Researcher: The target is tubulin-specific chaperone A from Babesia: MNDEQEIKYSAVKRLMRELNYYRDELAALRSSLANAKDEFEIKKYNMMVTESLAVMRSTRDKMAEYVRELAEHGVEAPSDVKAAMDANI

The starting nanobody, numbered sequentially, is: QVQLQESGGGLVQPGGSLRLSCAASGLTSPPLSSSWYRQAPGKERELVATTRGRSGKTQYADSVKGRFTISRDNAKNTVSLQMNSLKPEDTAVYYCNLHVFRSKKIYEYWGQGTQVTVSS

In silico complex, binder last:
Amino acid sequence: MNDEQEIKYSAVKRLMRELNYYRDELAALRSSLANAKDEFEIKKYNMMVTESLAVMRSTRDKMAEYVRELAEHGVEAPSDVKAAMDANI
Amino acid sequence: QVQLQESGGGLVQPGGSLRLSCAASGLTSPPLSSSWYRQAPGKERELVATTRGRSGKTQYADSVKGRFTISRDNAKNTVSLQMNSLKPEDTAVYYCNLHVFRSKKIYEYWGQGTQVTVSS
Repeated sequence: MNDEQEIKYSAVKRLMRELNYYRDELAALRSSLANAKDEFEIKKYNMMVTESLAVMRSTRDKMAEYVRELAEHGVEAPSDVKAAMDANI
Repeated sequence: QVQLQESGGGLVQPGGSLRLSCAASGLTSPPLSSSWYRQAPGKERELVATTRGRSGKTQYADSVKGRFTISRDNAKNTVSLQMNSLKPEDTAVYYCNLHVFRSKKIYEYWGQGTQVTVSS
């Protein structure tokens, strides 16, 4: 594995940690939305949920790009990363 | 423990400007959102402006669009509200509000408020 592939492998691991963080954040936001007391709270939490979903999609897409590039050079992604991508979450 | 301290309120004539500041202590990460609310006597608390910690996107009440600007300084953990072209209708107590994601939960924090009075 050359230096470029090592950088990409490390980035995949970092992006996976970020995805796990965003997943926990989204769950907390959805709980807050479910308990929202008025229209302004509902709007507020809906906007936060929408932004969290967009960031998760962008993060997953970037991770998938690196996983494909690593696979093209014979480098297998970590097992937790592959599982997360197969679940499309 | 997160604590919020507002400053910059006061008495100003119509057409004047004020800049509110909210300093946060005890933060371990940037907040998800930073907002200003206000409450005039006899009225319900209303959202004035918000900025999203991740995207930086802003939202304003229709009554303040074009006159107020929210901004955040992450290095100083400070959120500010620049208020221009002030009207008597802007008279209220202004509150800083933060949402923080920590330990798998959303925490909401409020400041004590700062009075803004617009009167000739």

Modeller: Every structure and binding outcome here is predicted rather than measured.

Researcher: Does the mutant with Ser55Asp, Phe101Pro and Lys105Arg gain or lose affinity?

Modeller: It loses a great deal of predicted affinity, and no reliable pose emerges. Originally, CDR2's Ser55 hydrogen-bonds to target Glu51, while CDR3's Phe101 lies against target Tyr21, Asp24, Glu25 and Ala28. Lys105 hardly participates. Charge repulsion and losing the ring are both plausible causes.

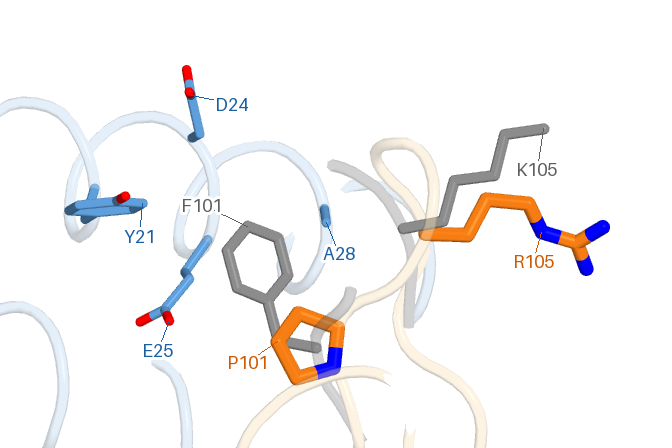
Phe101Pro and Lys105Arg near Tyr21, Asp24, Glu25 and Ala28, with old side chains gray, new ones orange and target residues blue. These views use one predicted model apiece and draw its polar contacts as dashes; a bond that most other predictions lack is treated as absent in the text.

Researcher: Do Arg54Ser and Phe101Asn compromise recognition?

Modeller: Yes, severely in the prediction, leaving the pose uncertain. CDR2's Arg54 normally forms a salt bridge with target Glu25 and touches Tyr22 and Val55. Serine lacks its charge and reach, but the ring at 101 disappears too, so neither replacement takes sole blame.

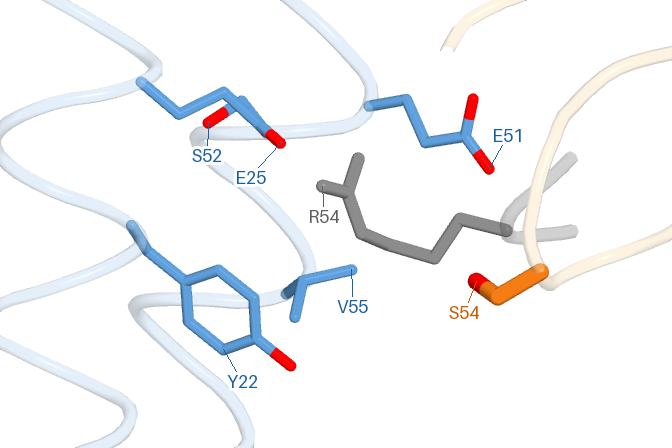
Arg54Ser laid onto the earlier pose, near target Tyr22, Glu25, Glu51 and Val55.

Researcher: True or false: Phe101Asp alone costs binding.

Modeller: True, predicted binding collapses, with no dependable pose. Aspartate probably covers too little of the helix and brings negative charge toward target Asp24 and Glu25.

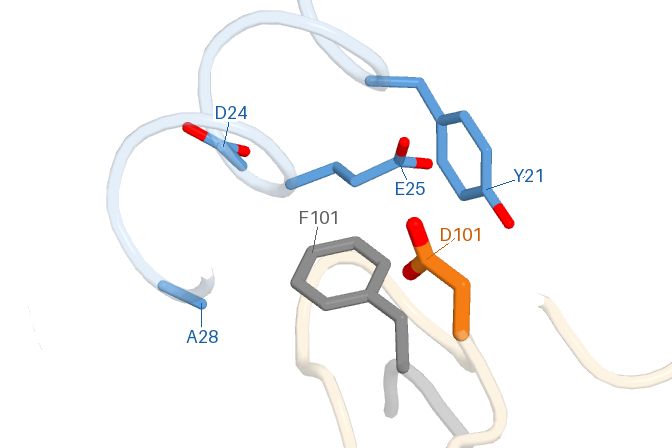
Phe101Asp beside target Tyr21, Asp24, Glu25 and Ala28.

Researcher: Which way does Phe101His move affinity?

Modeller: Far down, by prediction, again without a settled pose. Histidine keeps a ring but is smaller and more polar, suggesting this patch needs a broad hydrophobic face.

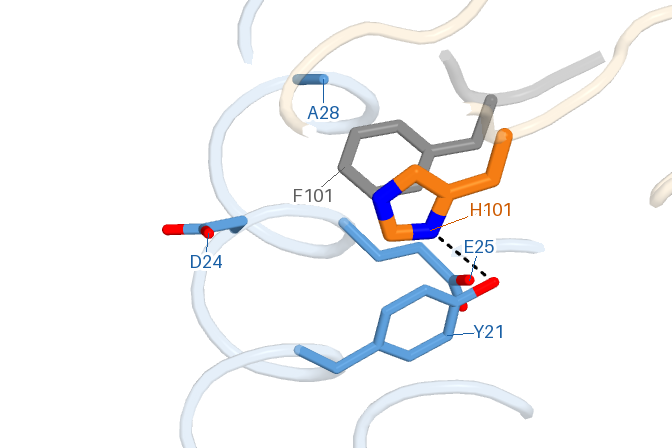
Phe101His beside target Tyr21, Asp24, Glu25 and Ala28.

Researcher: Do Ser29Ile and His99Asn impair recognition?

Modeller: No, predicted recognition improves, making this the incumbent. CDR1's position 29 makes no lasting contact either way. In CDR3, His99 contacts target Lys44, Tyr45 and Met48, whereas asparagine keeps only a hydrogen bond to Tyr45. Target Lys44 loses its salt bridge with binder Glu108 but gains Ser35 and Leu47 as partners, and binder Tyr37 bonds to target Glu41. The smaller residue may allow closer seating, though neither replacement is isolated.

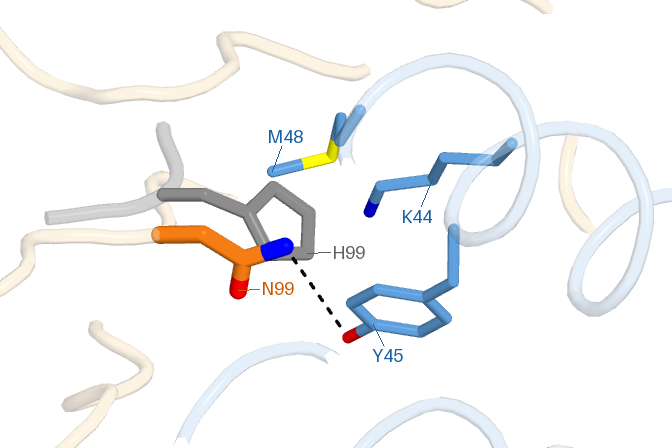
His99Asn near target Lys44, Tyr45 and Met48.

Researcher: True or false: Leu32Phe weakens binding.

Modeller: True, the predicted loss is large. CDR1's Leu32 nestles among target Glu25, Leu29 and Met48, while phenylalanine retains only Leu29. Binder Ser35 and Tyr37 also lose their hydrogen bonds, so the ring may be too bulky.

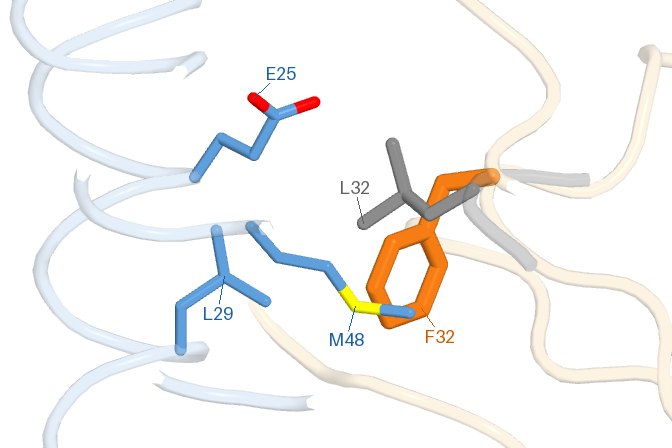
Leu32Phe among target Glu25, Leu29 and Met48.

Researcher: Does Leu32Tyr raise or lower affinity?

Modeller: It lowers predicted affinity sharply, and no credible pose remains. Both aromatics fare badly, suggesting the space beside target Leu29 and Met48 suits a compact, branched side chain.

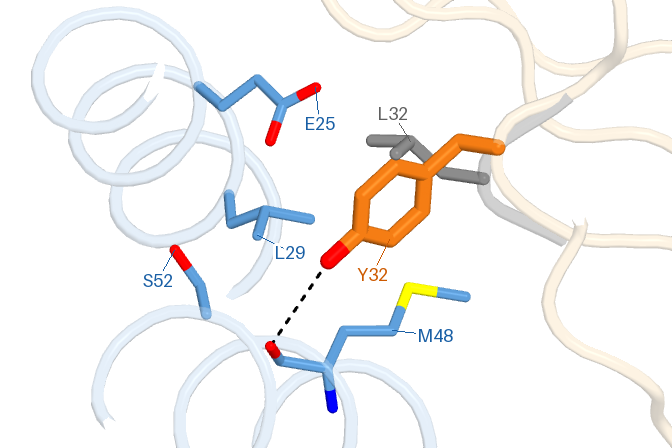
Leu32Tyr near target Glu25, Leu29, Met48 and Ser52.

Researcher: Does Arg52Tyr compromise recognition?

Modeller: No, modelled recognition improves, and this becomes the incumbent. The CDR2 tyrosine gives up arginine's salt bridge with target Glu51 but keeps packing against Met47, Met48 and Glu51, and adds Lys44. Binder Asn97 gains a hydrogen bond to that lysine. A ring against methionines apparently outweighs the charge pair.

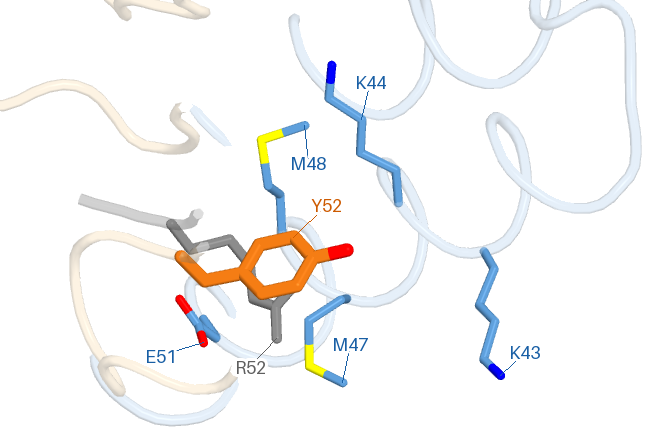
Arg52Tyr against target Lys44, Met47, Met48 and Glu51.

Researcher: True or false: Arg54Ala with Phe101Arg sacrifices binding.

Modeller: True, predicted binding falls steeply. Ala54 loses hold of the target. Arg101 takes over the salt bridge to target Glu25 and reaches Tyr22 and Ser52, but abandons Tyr21, Asp24 and Ala28. Relocating the charge seemingly cannot replace both original side chains.

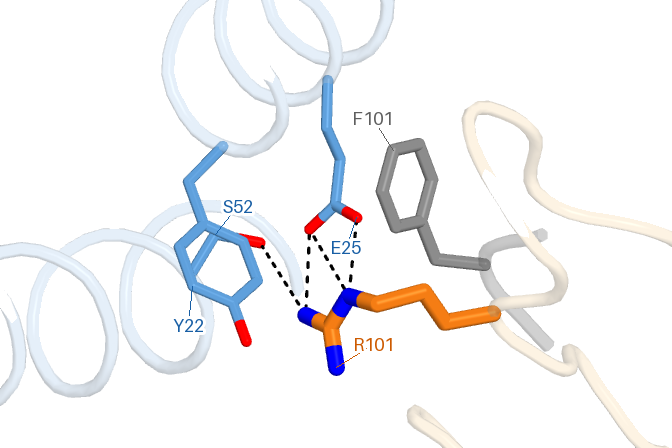
Phe101Arg near target Tyr22, Glu25 and Ser52, with the old binder laid onto the new pose.

Researcher: Do Ser33Trp and Lys105Tyr gain or lose affinity?

Modeller: They lose heavily in the prediction. CDR1's Ser33 touches target Met48. Tryptophan adds Leu29 and Glu51, but the pose shifts and binder Leu32 loses Leu29 and Met48. Position 105 only grazes the target either way, so crowding at 33 is the likelier cause.

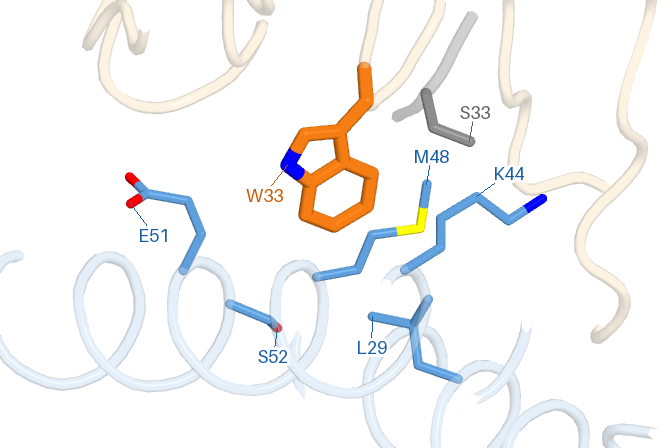
Ser33Trp near target Leu29, Met48 and Glu51.

Researcher: Do Tyr52Trp, Arg54Ile and Ser55Asp harm recognition?

Modeller: Yes, predicted recognition declines. Trp52 loses target Lys44 and Met47. Ile54 packs against target Tyr22 and Val55 but cannot pair with Glu25. Asp55 exchanges a hydrogen bond to target Glu51 for a like-charge encounter. Any of these could contribute.

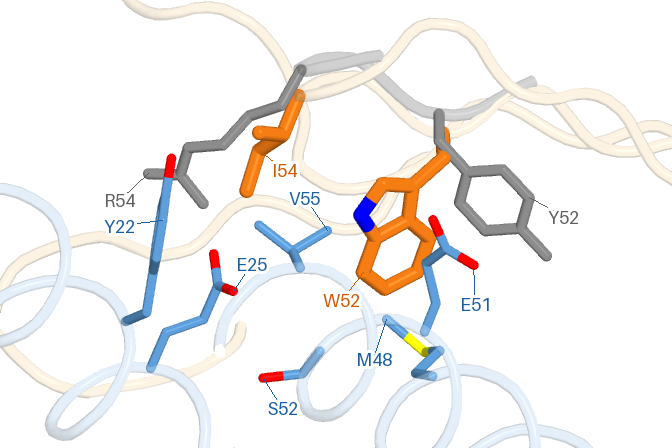
Tyr52Trp and Arg54Ile near target Tyr22, Glu25, Met48, Glu51 and Val55, with the old binder laid onto the new pose.

Researcher: True or false: Ser55Ile, Tyr107Arg and Glu108Gln cost binding.

Modeller: False, predicted binding strengthens, and all three enter the incumbent. Ile55 bonds to target Glu51 through its backbone and adds packing against Glu51, Ala54 and Val55. CDR3's Glu108 only brushes target Tyr45, whereas neutral glutamine hydrogen-bonds to Glu41. Position 107 has no stable contact. Binder framework residues Tyr37 and Glu46 also meet target Phe40. Hydrophobic coverage and removing an acid plausibly help, but their shares are unknown.

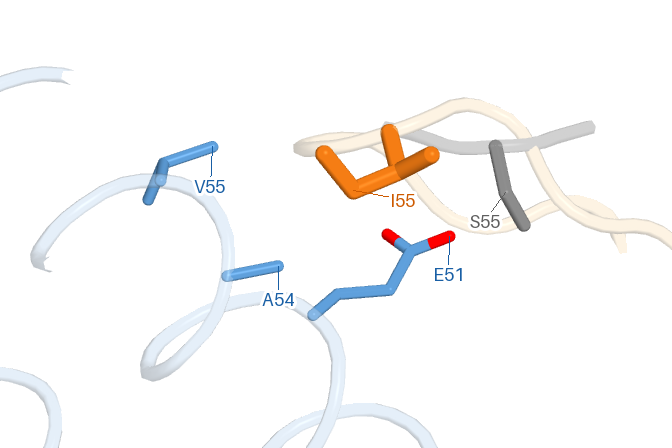
Ser55Ile against target Glu51, Ala54 and Val55.

Researcher: What does Tyr52Trp alone do to affinity?

Modeller: Predicted affinity drops markedly. Tryptophan keeps target Lys44 and Met47, even bonding to the lysine's backbone, but loses Met48 and Glu51. Binder Arg54 also loses its backbone bond to Glu51. The larger ring probably fits this site poorly.

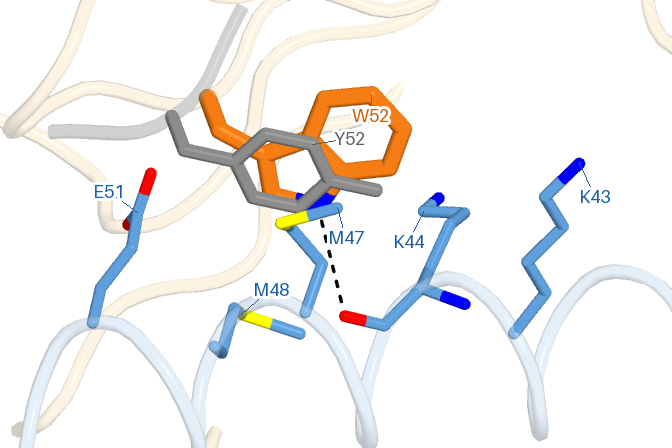
Tyr52Trp near target Lys44, Met47, Met48 and Glu51.

Researcher: Do Arg54Asn, Ile55Trp and Gln108His compromise recognition?

Modeller: Yes, modelled recognition worsens. Asn54 keeps none of arginine's contacts. Trp55 preserves the packing, but the backbone bonds from binder positions 54 through 57 to target Glu51 vanish. His108 bonds to target Tyr45 instead of Glu41. The loosened CDR2 may explain the decline.

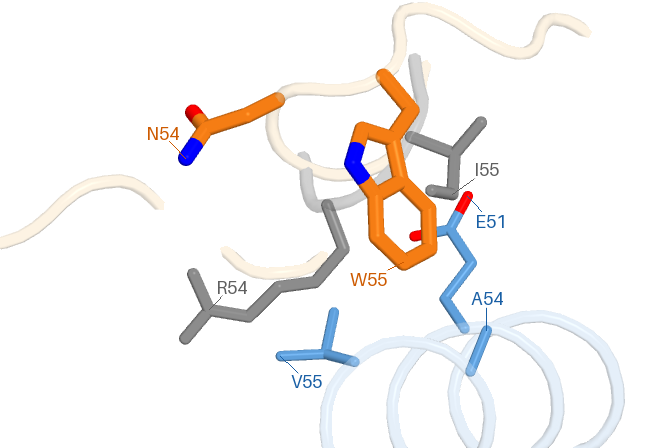
Arg54Asn and Ile55Trp near target Glu51, Ala54 and Val55, with the old binder laid onto the new pose.

Researcher: True or false: Ser33Ala, Lys57Ile and Lys104Gly reduce binding.

Modeller: False, predicted binding is about the same, and the incumbent stays. Ala33 still touches target Met48. CDR2's Ile57 keeps target Met47 and the backbone bond to Glu51, adding packing there. CDR3's Gly104 surrenders a salt bridge with target Asp24, which is either dispensable or offset by the other changes.

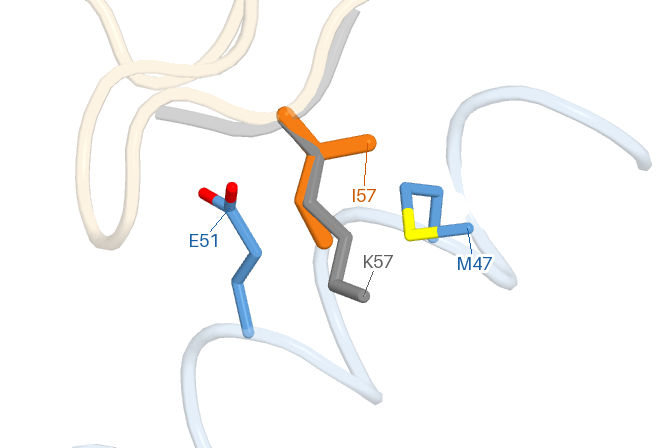
Lys57Ile beside target Met47 and Glu51.

Researcher: Do Ile29Val, Ile55Trp and Gln108Tyr increase or decrease affinity?

Modeller: They greatly decrease predicted affinity. Position 29 remains peripheral. Trp55 loses target Ala54, Val55 and the backbone bond to Glu51, while Tyr108 switches from target Glu41 to Tyr45. Binder Leu32 and Ser33 lose packing too, suggesting the added bulk unsettles the interface.

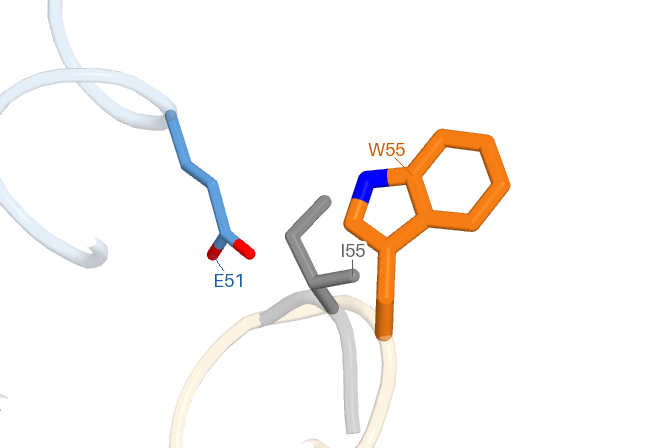
Ile55Trp beside target Glu51, with the old binder laid onto the new pose.

Researcher: Do Tyr52Phe, Gly53Val and Lys57Ile hurt recognition?

Modeller: Yes, recognition is predicted to weaken. Phe52 keeps target Lys44 and both methionines but loses Glu51. Val53, like glycine, scarcely meets the target, and Ile57 now disengages. Since the earlier Ile57 mutant holds its contacts, the missing hydroxyl or reduced loop flexibility may be responsible.

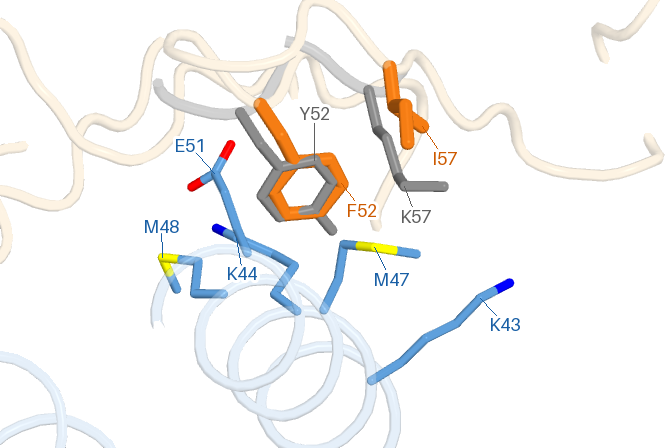
Tyr52Phe and Lys57Ile near target Lys44, Met47, Met48 and Glu51.

Researcher: True or false: Ile106Asn costs binding.

Modeller: True, predicted binding suffers badly. CDR3's Ile106 covers target Ala28, Leu29 and Ser32. Asparagine keeps Leu29 and hydrogen-bonds to Ser32 but loses Ala28. One polar bond apparently cannot repay the lost hydrophobic packing.

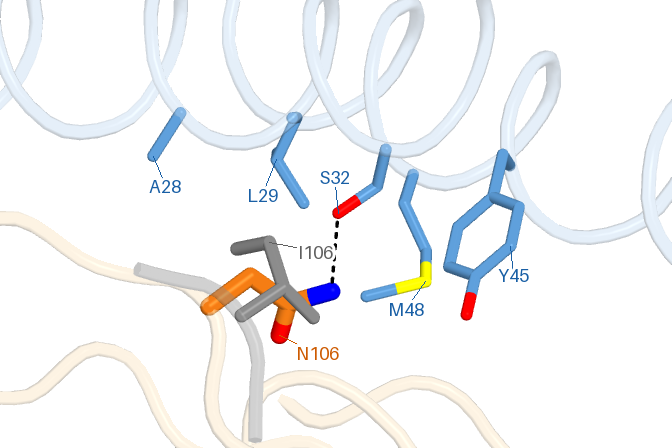
Ile106Asn near target Ala28, Leu29 and Ser32.

Researcher: Which design comes out best?

Modeller: The incumbent carrying Ser29Ile, Arg52Tyr, Ser55Ile, His99Asn, Tyr107Arg and Glu108Gln, whose predicted binding far exceeds the starting design's: QVQLQESGGGLVQPGGSLRLSCAASGLTIPPLSSSWYRQAPGKERELVATTYGRIGKTQYADSVKGRFTISRDNAKNTVSLQMNSLKPEDTAVYYCNLNVFRSKKIRQYWGQGTQVTVSS

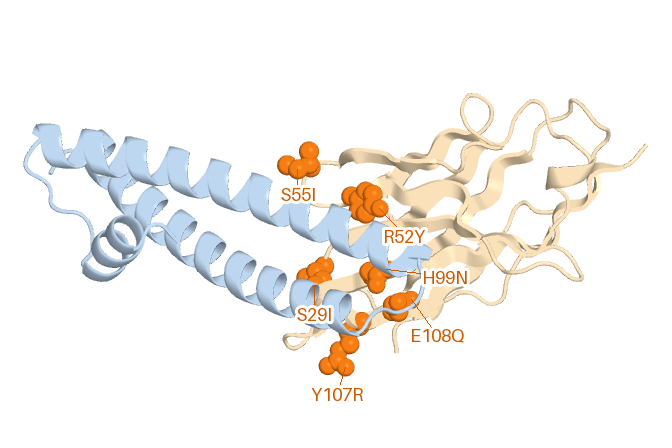
The final complex, with the target pale blue, the binder pale orange and changed side chains as orange spheres.

Researcher: What does this target want from a binder?

Modeller: The predictions favor closely fitted packing along its helices. Single replacements support binder Phe101 over target Tyr21, Asp24, Glu25 and Ala28, Leu32 against Leu29 and Met48, Ile106 against Ala28 and Leu29, and Tyr52 across Lys44, Met47, Met48 and Glu51.

Combined replacements suggest, less firmly, a small residue at binder position 33, Arg54 paired with target Glu25, Ile55 against target Ala54 and Val55, and neutral polar residues at 99 and 108. The final model also anchors target Glu51 with CDR2's backbone and Lys44 with binder Ser35, Tyr37 and Asn97.

The predictions disfavor polar replacements at binder positions 101 and 106, aromatics at 32 and tryptophan at 52, and probably also tryptophan at 33 or 55 and an acid facing target Glu51.